Designing a helical minibinder against a bacterial Rrf2 family regulator

This site on a bacterial Rrf2 family transcriptional regulator mixes oily and charged surface. Phenylalanine, leucine and methionine side chains lie among arginines, lysines and serines, so a binder has to cover nonpolar patches without stranding polar groups away from water. All structures and binding outcomes described here are computational predictions, and none comes from an assay.

Target sequence: MNTSSKFVVATHVMVAMAAFKLASGKYRVFKSDFISSSVNTNPVVIRRILGLLRKAGLVVSQTGPEGGSKLAKNPDKITLLEIHDAVEDSCLFHLHYRDPNQECPIGHNIQDALSGVFADAESAIKNVLSKKTLADIARDIMDRSGISKKLAEGFSLEQLRQEFVFQSGKLIEKSLVA

Starting binder sequence: SDEENERTFEALSRLLEELYALRKEFRRAGERSEEIKAMIEDVQLQIMVVIYKGMKRNEDRGDDDQ

Co-folded model of the target and the binder:
Amino acid sequence: MNTSSKFVVATHVMVAMAAFKLASGKYRVFKSDFISSSVNTNPVVIRRILGLLRKAGLVVSQTGPEGGSKLAKNPDKITLLEIHDAVEDSCLFHLHYRDPNQECPIGHNIQDALSGVFADAESAIKNVLSKKTLADIARDIMDRSGISKKLAEGFSLEQLRQEFVFQSGKLIEKSLVA
Amino acid sequence: SDEENERTFEALSRLLEELYALRKEFRRAGERSEEIKAMIEDVQLQIMVVIYKGMKRNEDRGDDDQ
């Protein structure tokens, strides 16, 4: 695949903006260059995704030299389904992209035979995405980093900085980084 | 406090922006710096700790910022 899913990139962008809200209770304007550097994705792609998210009412834009983007609402109120629908316009499953051979009994009937199965599968996927919020994903990412575990074990920030490096979003003991 | 977290987050974010800009300059010149990479990773660690502490405080209070 020569591109990441727009949904995954959009979710990453939304998590980067949500982190401040979850930590402080306040909304912060983020410059698109900061977002693109933080997400490590081409700035053109980031601006396109922010445009789609804005059209869907998930972010708001602010103009001027202090301008950028901020979340439009609380991360606890933003579902993964909303993010998916903002940036993915097509069906999750595609039937034949050309009409099958109408003179073949299998080709004539295959789309009808599969359409119910695809509808059920799509409904199941949408049901799962509607039950997960942006805040849920942000908490899961924090847990996977290892930081919450070490802090709960009693490490201070200074001990973390002295004993670990933070590589690829995870704490790694300095003794293991050769 | 929320105010300390906000000030710390803002300071770390500004530093990270400067480090990203410096890394971008090195990349345009075809160069890498392990020192810049290490500085970015250290600032990212500090930001994540600030985020965790803020999230934990809000969970303990039962989040009424709706």

The binder has 66 residues and meets the target with two helices and a tail. Each variant is compared with the baseline, the best design up to that point. Mutated residues always belong to the binder, and the residues they contact belong to the target.

The first variant changes Tyr20 to Asn in helix 1, and Asp42 to Tyr and Leu45 to Asp in helix 2. Tyr20 lies against Phe34, Ser37 and Ser38, Asp42 forms a salt bridge with Arg161, and Leu45 sits among Leu160, Phe166 and Leu171. The combination is predicted to diminish binding sharply, and no reliable binding arrangement emerges. Burying a carboxylate among hydrocarbons is a likely cost, though the lost ring and salt bridge may also matter.

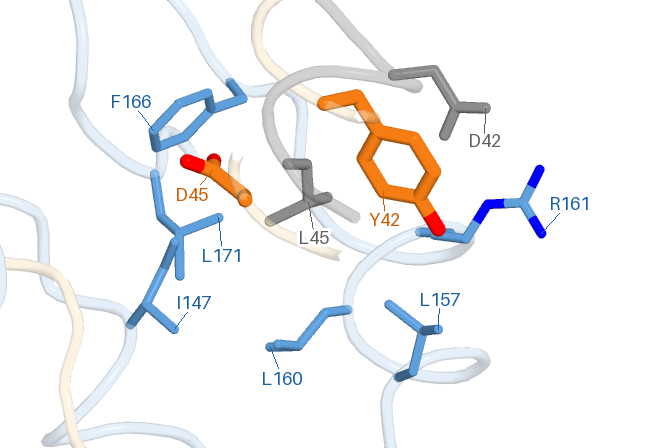
Leu45 to Asp and Asp42 to Tyr, overlaid on the baseline pose near target Leu160, Arg161, Phe166 and Leu171, with old side chains gray, new ones orange and target residues blue. Throughout, dashed lines are the polar contacts of just the one model drawn; the discussion ignores those that don't recur across predictions.

Next come Phe9 to Leu, Glu41 to Phe and Gln44 to Tyr. Phe9 in helix 1 touches Phe20 and Arg28, while the other two, in helix 2, rest on Phe166. Predicted binding is about unchanged. Leu9 keeps only Phe20, Phe41 spreads over Phe164, Val165 and Phe166, and Tyr44 hydrogen-bonds to Ser38. Gains and losses may cancel.

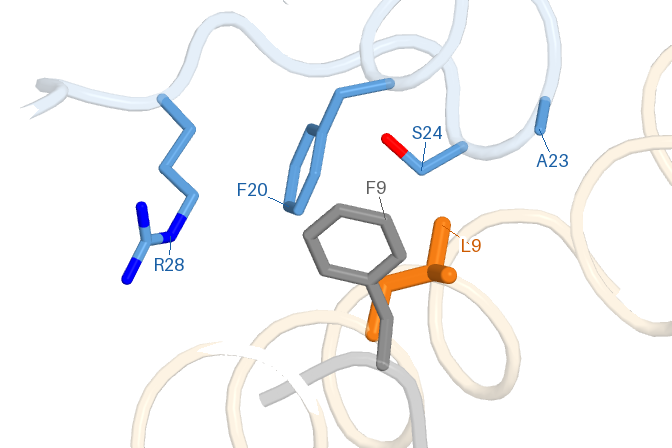
Phe9 to Leu beside target Phe20, Ala23, Ser24 and Arg28.

Another variant combines Tyr20 to His, Glu41 to Pro and Glu59 to Asp. The original residues contact the Phe34 patch, Phe166 and, through a salt bridge, Arg139, respectively. These changes are predicted to diminish binding greatly, leaving the binder's placement uncertain. Proline lacks the backbone hydrogen a helix needs, and histidine offers less nonpolar surface than tyrosine, so either could be responsible.

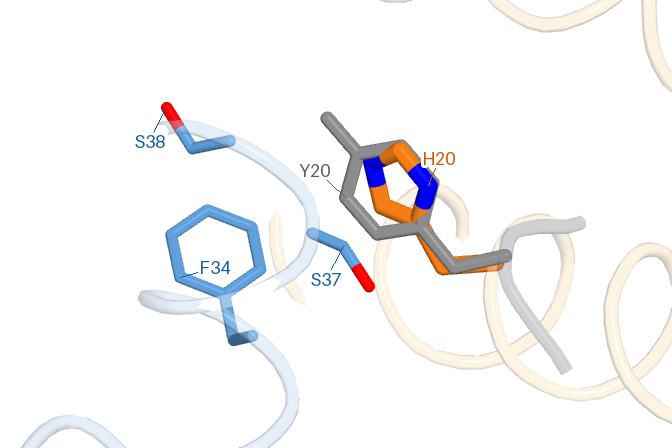
Tyr20 to His beside target Phe34, Ser37 and Ser38.

Glu17 to Ile, Gln46 to Trp and Met48 to Val follow. Glu17 touches Phe34 from helix 1. In helix 2, Gln46 lies along Leu157 and Arg161, and Met48 reaches Met142, Ile147 and Phe166. Again the mutations are predicted to diminish binding severely, with no dependable model of the complex. Valine may be too short to fill the methionine's space, or tryptophan too bulky for its own.

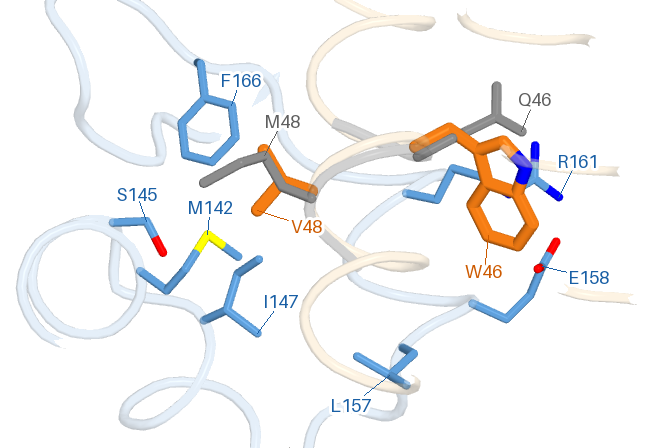
Met48 to Val and Gln46 to Trp near target Met142, Ile147, Leu157, Arg161 and Phe166.

Leu16 to Val, made alone, shortens a helix 1 side chain that rests on Phe34. It is predicted to diminish binding. Val16 has no lasting contact with the target, and the binder's Tyr20 also loses Phe34 and Ser38. Leucine's reach probably helps seat this whole stretch of helix.

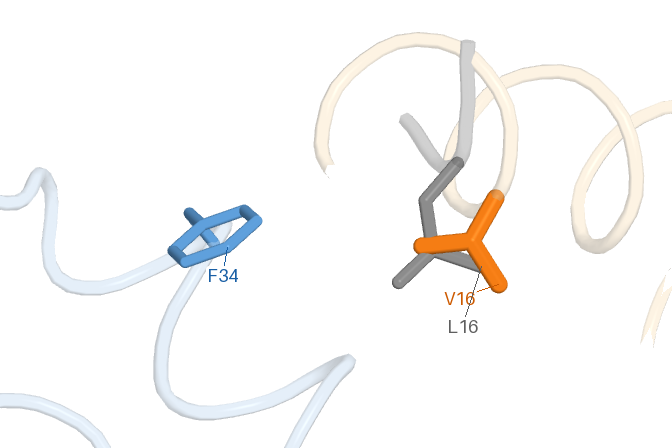
Leu16 to Val beside target Phe34.

The next variant carries Glu6 to Asp, Gln44 to Leu and Leu45 to Val. Glu6 pairs with Lys26 from helix 1, and the other two both touch Phe166. The prediction shows little change in binding. Asp6 keeps the salt bridge, Leu44 only grazes Phe166, and Val45 contacts Leu160, Arg161 and Phe166. A smaller nonpolar residue seems acceptable at position 45.

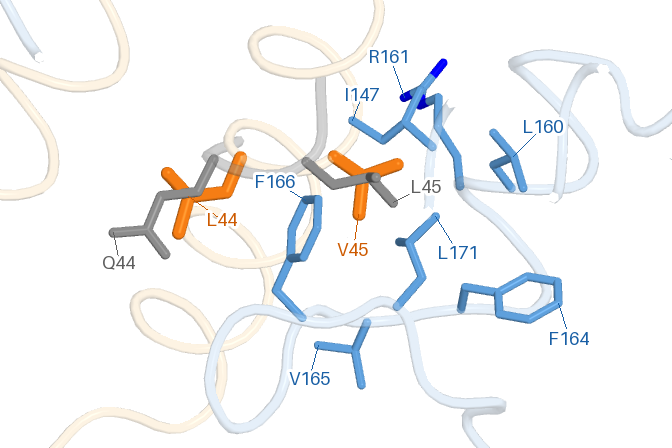
Leu45 to Val and Gln44 to Leu near target Leu160, Arg161, Phe166 and Leu171.

Asp42 to Glu adds one methylene to the partner of Arg161. This single mutation is predicted to diminish binding. Glu42 hardly reaches the arginine, while the binder's Gln44 loses Phe166 and its Leu45 loses Leu171. With the charge unchanged, the likely problem is geometry.

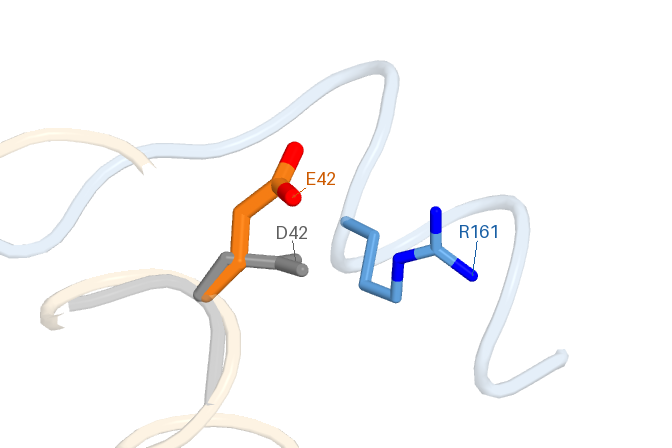
Asp42 to Glu beside target Arg161.

Tyr52 to Arg replaces a helix 2 ring that lies against Met142, Ser148 and Leu151. By itself it is predicted to diminish binding drastically, and no convincing complex forms. This mostly nonpolar surface probably needs the ring and offers little compensation for burying a positive charge.

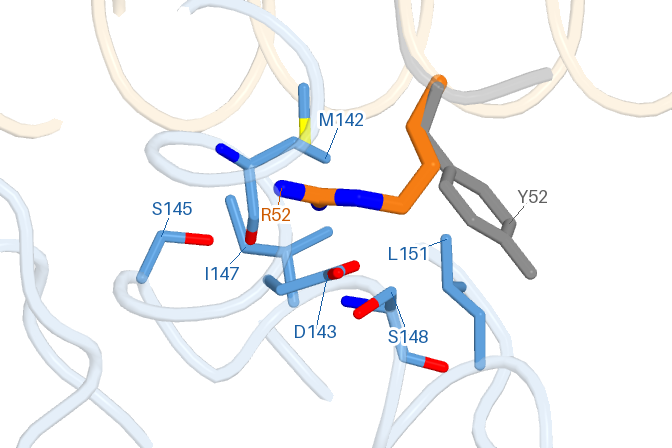
Tyr52 to Arg, overlaid on the baseline pose near target Met142, Ile147, Ser148 and Leu151.

Phe9 to Tyr adds a hydroxyl to the ring that touches Phe20 and Arg28. The mutation is predicted to boost binding, and this variant becomes the baseline. Tyr9 keeps Phe20 and trades Arg28 for Ala19 and Ala23. No hydrogen bond from the hydroxyl appears, so the gain may come from how the ring is seated.

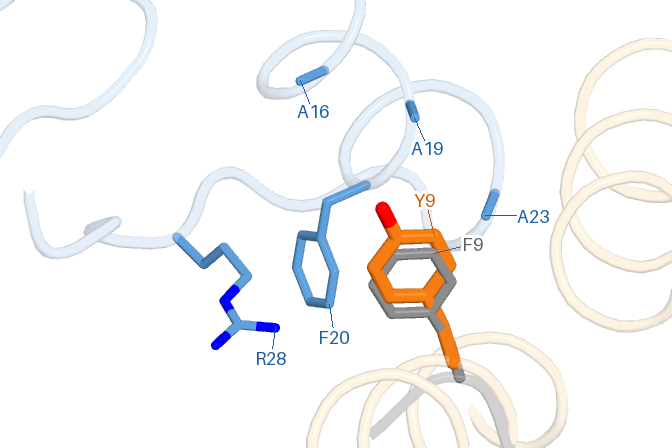
Phe9 to Tyr near target Ala19, Phe20, Ala23 and Arg28.

On this baseline, Glu6 to Pro, Glu10 to Lys and Arg57 to Glu are tried together. The two helix 1 glutamates pair with Lys26 and Arg28 and both touch Phe20, while Arg57 in helix 2 hydrogen-bonds to the backbone of Ala23. The set is predicted to diminish binding substantially. Pro6 just brushes Ser24, and Lys10 and Glu57 make no stable contact. Repulsion between Lys10 and Arg28 and distortion of the helix by proline are both plausible causes.

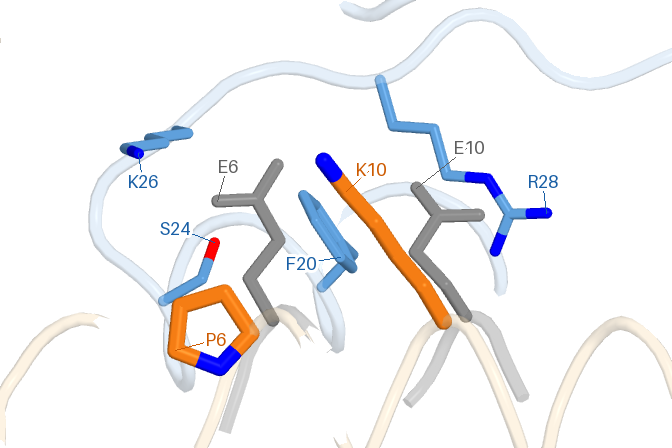
Glu6 to Pro and Glu10 to Lys near target Phe20, Ser24, Lys26 and Arg28.

The following variant has Glu10 to Asp, Ile51 to Val and Asn58 to Arg. Glu10 contacts Phe20 and Arg28. In helix 2, Ile51 sits on Ala19 and Met142, and Asn58 skims Leu22. Together they are predicted to boost binding, and all three enter the baseline. Asp10 retains the salt bridge, Val51 keeps both partners, and Arg58 runs lightly along Lys21 through Gly25. The binder's tail gains backbone hydrogen bonds to Asn74 and Tyr27. The fit may be closer overall, but no single mutation can be credited.

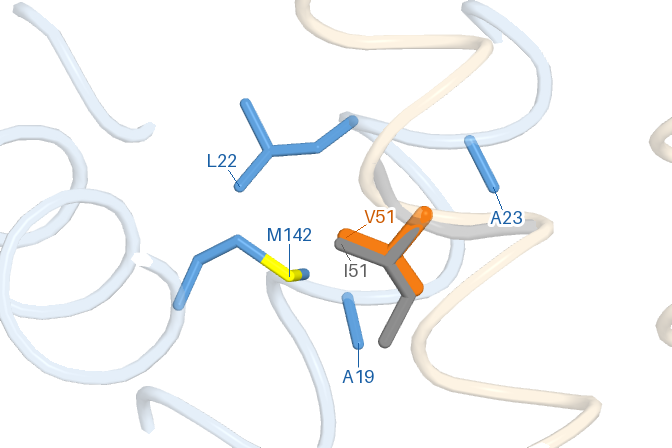
Ile51 to Val near target Ala19, Leu22, Ala23 and Met142.

Tyr9 to Phe, Val51 to Thr and Arg57 to Ala come next. Tyr9 covers Ala19, Phe20 and Ala23, Val51 touches Ala19 and Met142, and Arg57 now only grazes Ala23. The trio is predicted to diminish binding. Phe9 loses Ala23, Ala57 makes no regular contact, and the binder's Arg14 comes near the like charge of the target's Arg28. Thr51 keeps valine's partners, but its hydroxyl may suit them poorly.

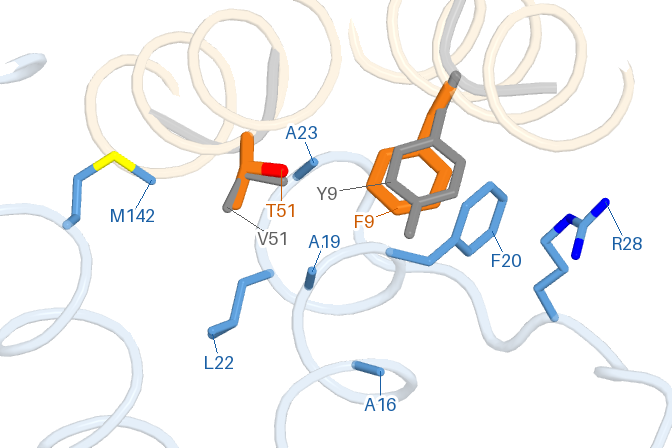
Tyr9 to Phe and Val51 to Thr near target Ala19, Phe20, Ala23 and Met142.

Asp2 to Asn and Ser13 to Thr in helix 1 are then joined by Met55 to Thr in helix 2. Asp2 touches Ser24, Ser13 hydrogen-bonds to Arg28, and Met55 spans Leu22 and Arg139. This variant, too, is predicted to diminish binding. Asn2 makes only glancing contacts, Thr13 leans on Arg28 and Phe34 without the hydrogen bond, and Thr55 exchanges Arg139 for Met142. The missing bond or the shorter reach at position 55 could explain the drop.

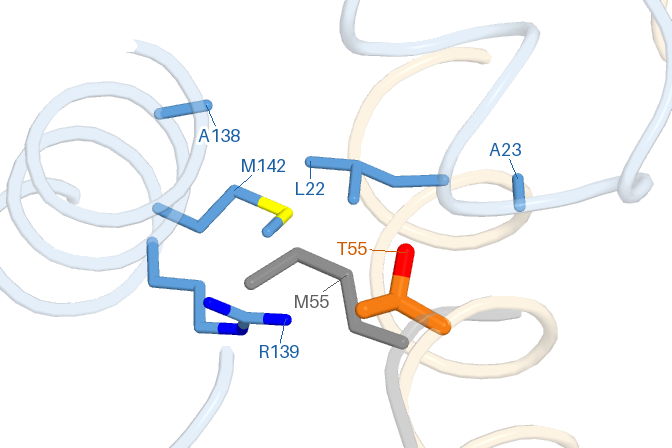
Met55 to Thr near target Leu22, Arg139 and Met142.

Helix 2 next receives Glu41 to Gln, Leu45 to Met and Glu59 to Asp. Glu41 touches Phe166 and Gln167, Leu45 contacts Ile147, Arg161, Phe166 and Leu171, and Glu59 pairs with Arg139. Binding is predicted to hold roughly steady. Gln41 keeps the same neighbors, Met45 fills much the same hydrophobic patch, and Asp59 gives up the salt bridge, which suggests that this pair is dispensable.

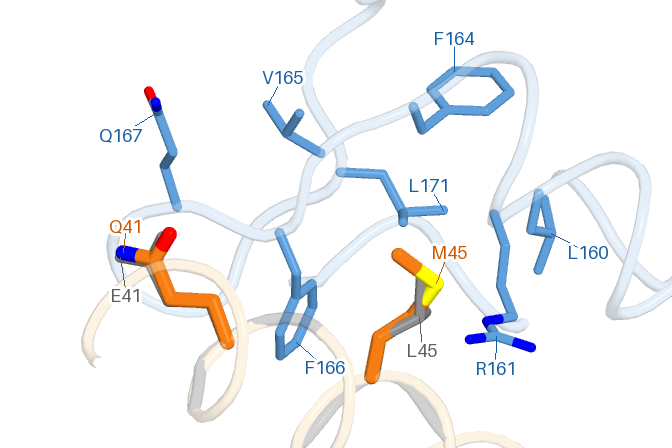
Leu45 to Met and Glu41 to Gln near target Leu160, Arg161, Phe166, Gln167 and Leu171.

Arg27 to His, Asp42 to Tyr and Gly54 to Met alter both helices. Arg27 hydrogen-bonds to Asn40, Asp42 pairs with Arg161, and Gly54 is in faint contact with Leu22 and Ala23. The changes are predicted to diminish binding. His27 loses hold of the target, Tyr42 replaces the salt bridge with a hydrogen bond and packing, and Met54 presses on Ala23 and Ser24. The start of helix 1 loses contacts nearby, perhaps because methionine crowds it.

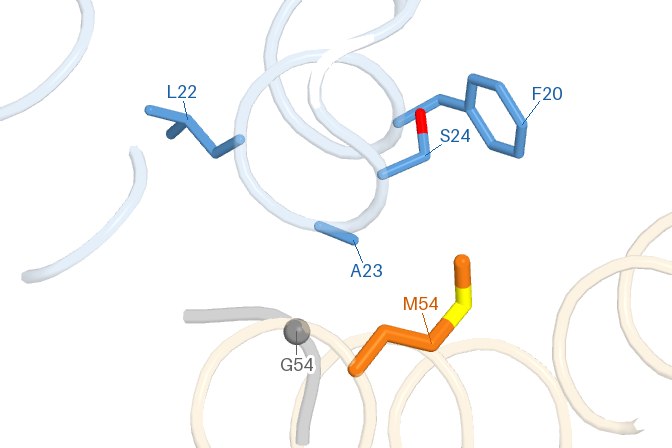
Gly54 to Met near target Phe20, Leu22, Ala23 and Ser24.

A further variant makes Glu6 to Ala, Tyr9 to Phe and Asp60 to Ala. Glu6 touches Phe20 and pairs with Lys26, Tyr9 covers Ala19, Phe20 and Ala23, and Asp60 in helix 2 has no regular partner. These mutations are predicted to boost binding and are kept. Ala6 retains only Phe20, Phe9 contacts Ala19, Phe20, Arg28 and Phe30, and Ala60 still has no partner. Alanine may stabilize the helices or let the ring settle differently. Since Tyr9 earlier outperformed phenylalanine, the preference here probably depends on the surrounding residues.

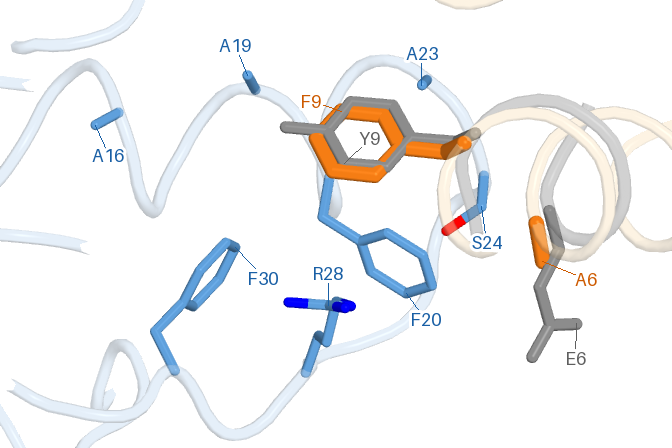
Tyr9 to Phe and Glu6 to Ala near target Ala19, Phe20, Arg28 and Phe30.

This last variant is the best overall. It has a confidently modelled interface and is predicted to bind much better than the starting design. It differs from the start by Glu6 to Ala, Glu10 to Asp, Ile51 to Val, Asn58 to Arg and Asp60 to Ala, with position 9 back at phenylalanine.

Final binder sequence: SDEENARTFDALSRLLEELYALRKEFRRAGERSEEIKAMIEDVQLQIMVVVYKGMKRREARGDDDQ

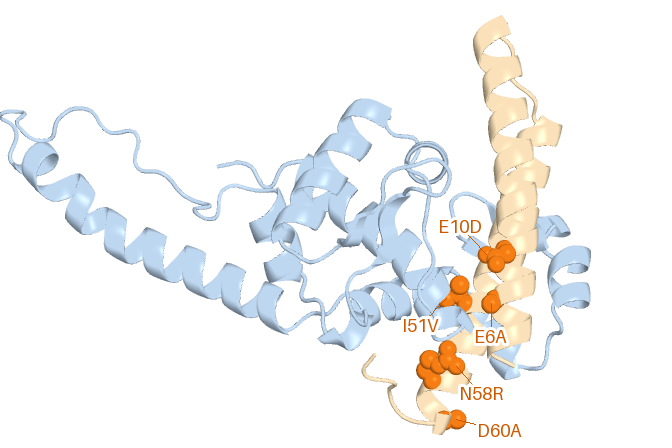
The final complex, with the target pale blue, the binder pale orange and side chains that differ from the start as orange spheres.

The predictions favor a nonpolar center on binder helix 2, with Tyr52 against the target's Met142 and Leu151, Met48 reaching Ile147 and Phe166, a hydrophobic residue at 45 and valine at 51. On helix 1 they favor an aromatic ring at 9 against the target's Phe20, and Leu16 and Tyr20 against its Phe34. Aspartates at binder positions 10 and 42 suit the target's Arg28 and Arg161, whereas the salt bridges from positions 6 and 59 appear optional.

The clearest changes to avoid, each predicted to diminish binding alone, are arginine at 52, valine at 16 and glutamate at 42. Helical prolines, a charge at 45, lysine at 10, smaller residues at 20, 48 or 55, threonine at 51 and bulk at 54 are also suspect, although these appear only alongside other mutations.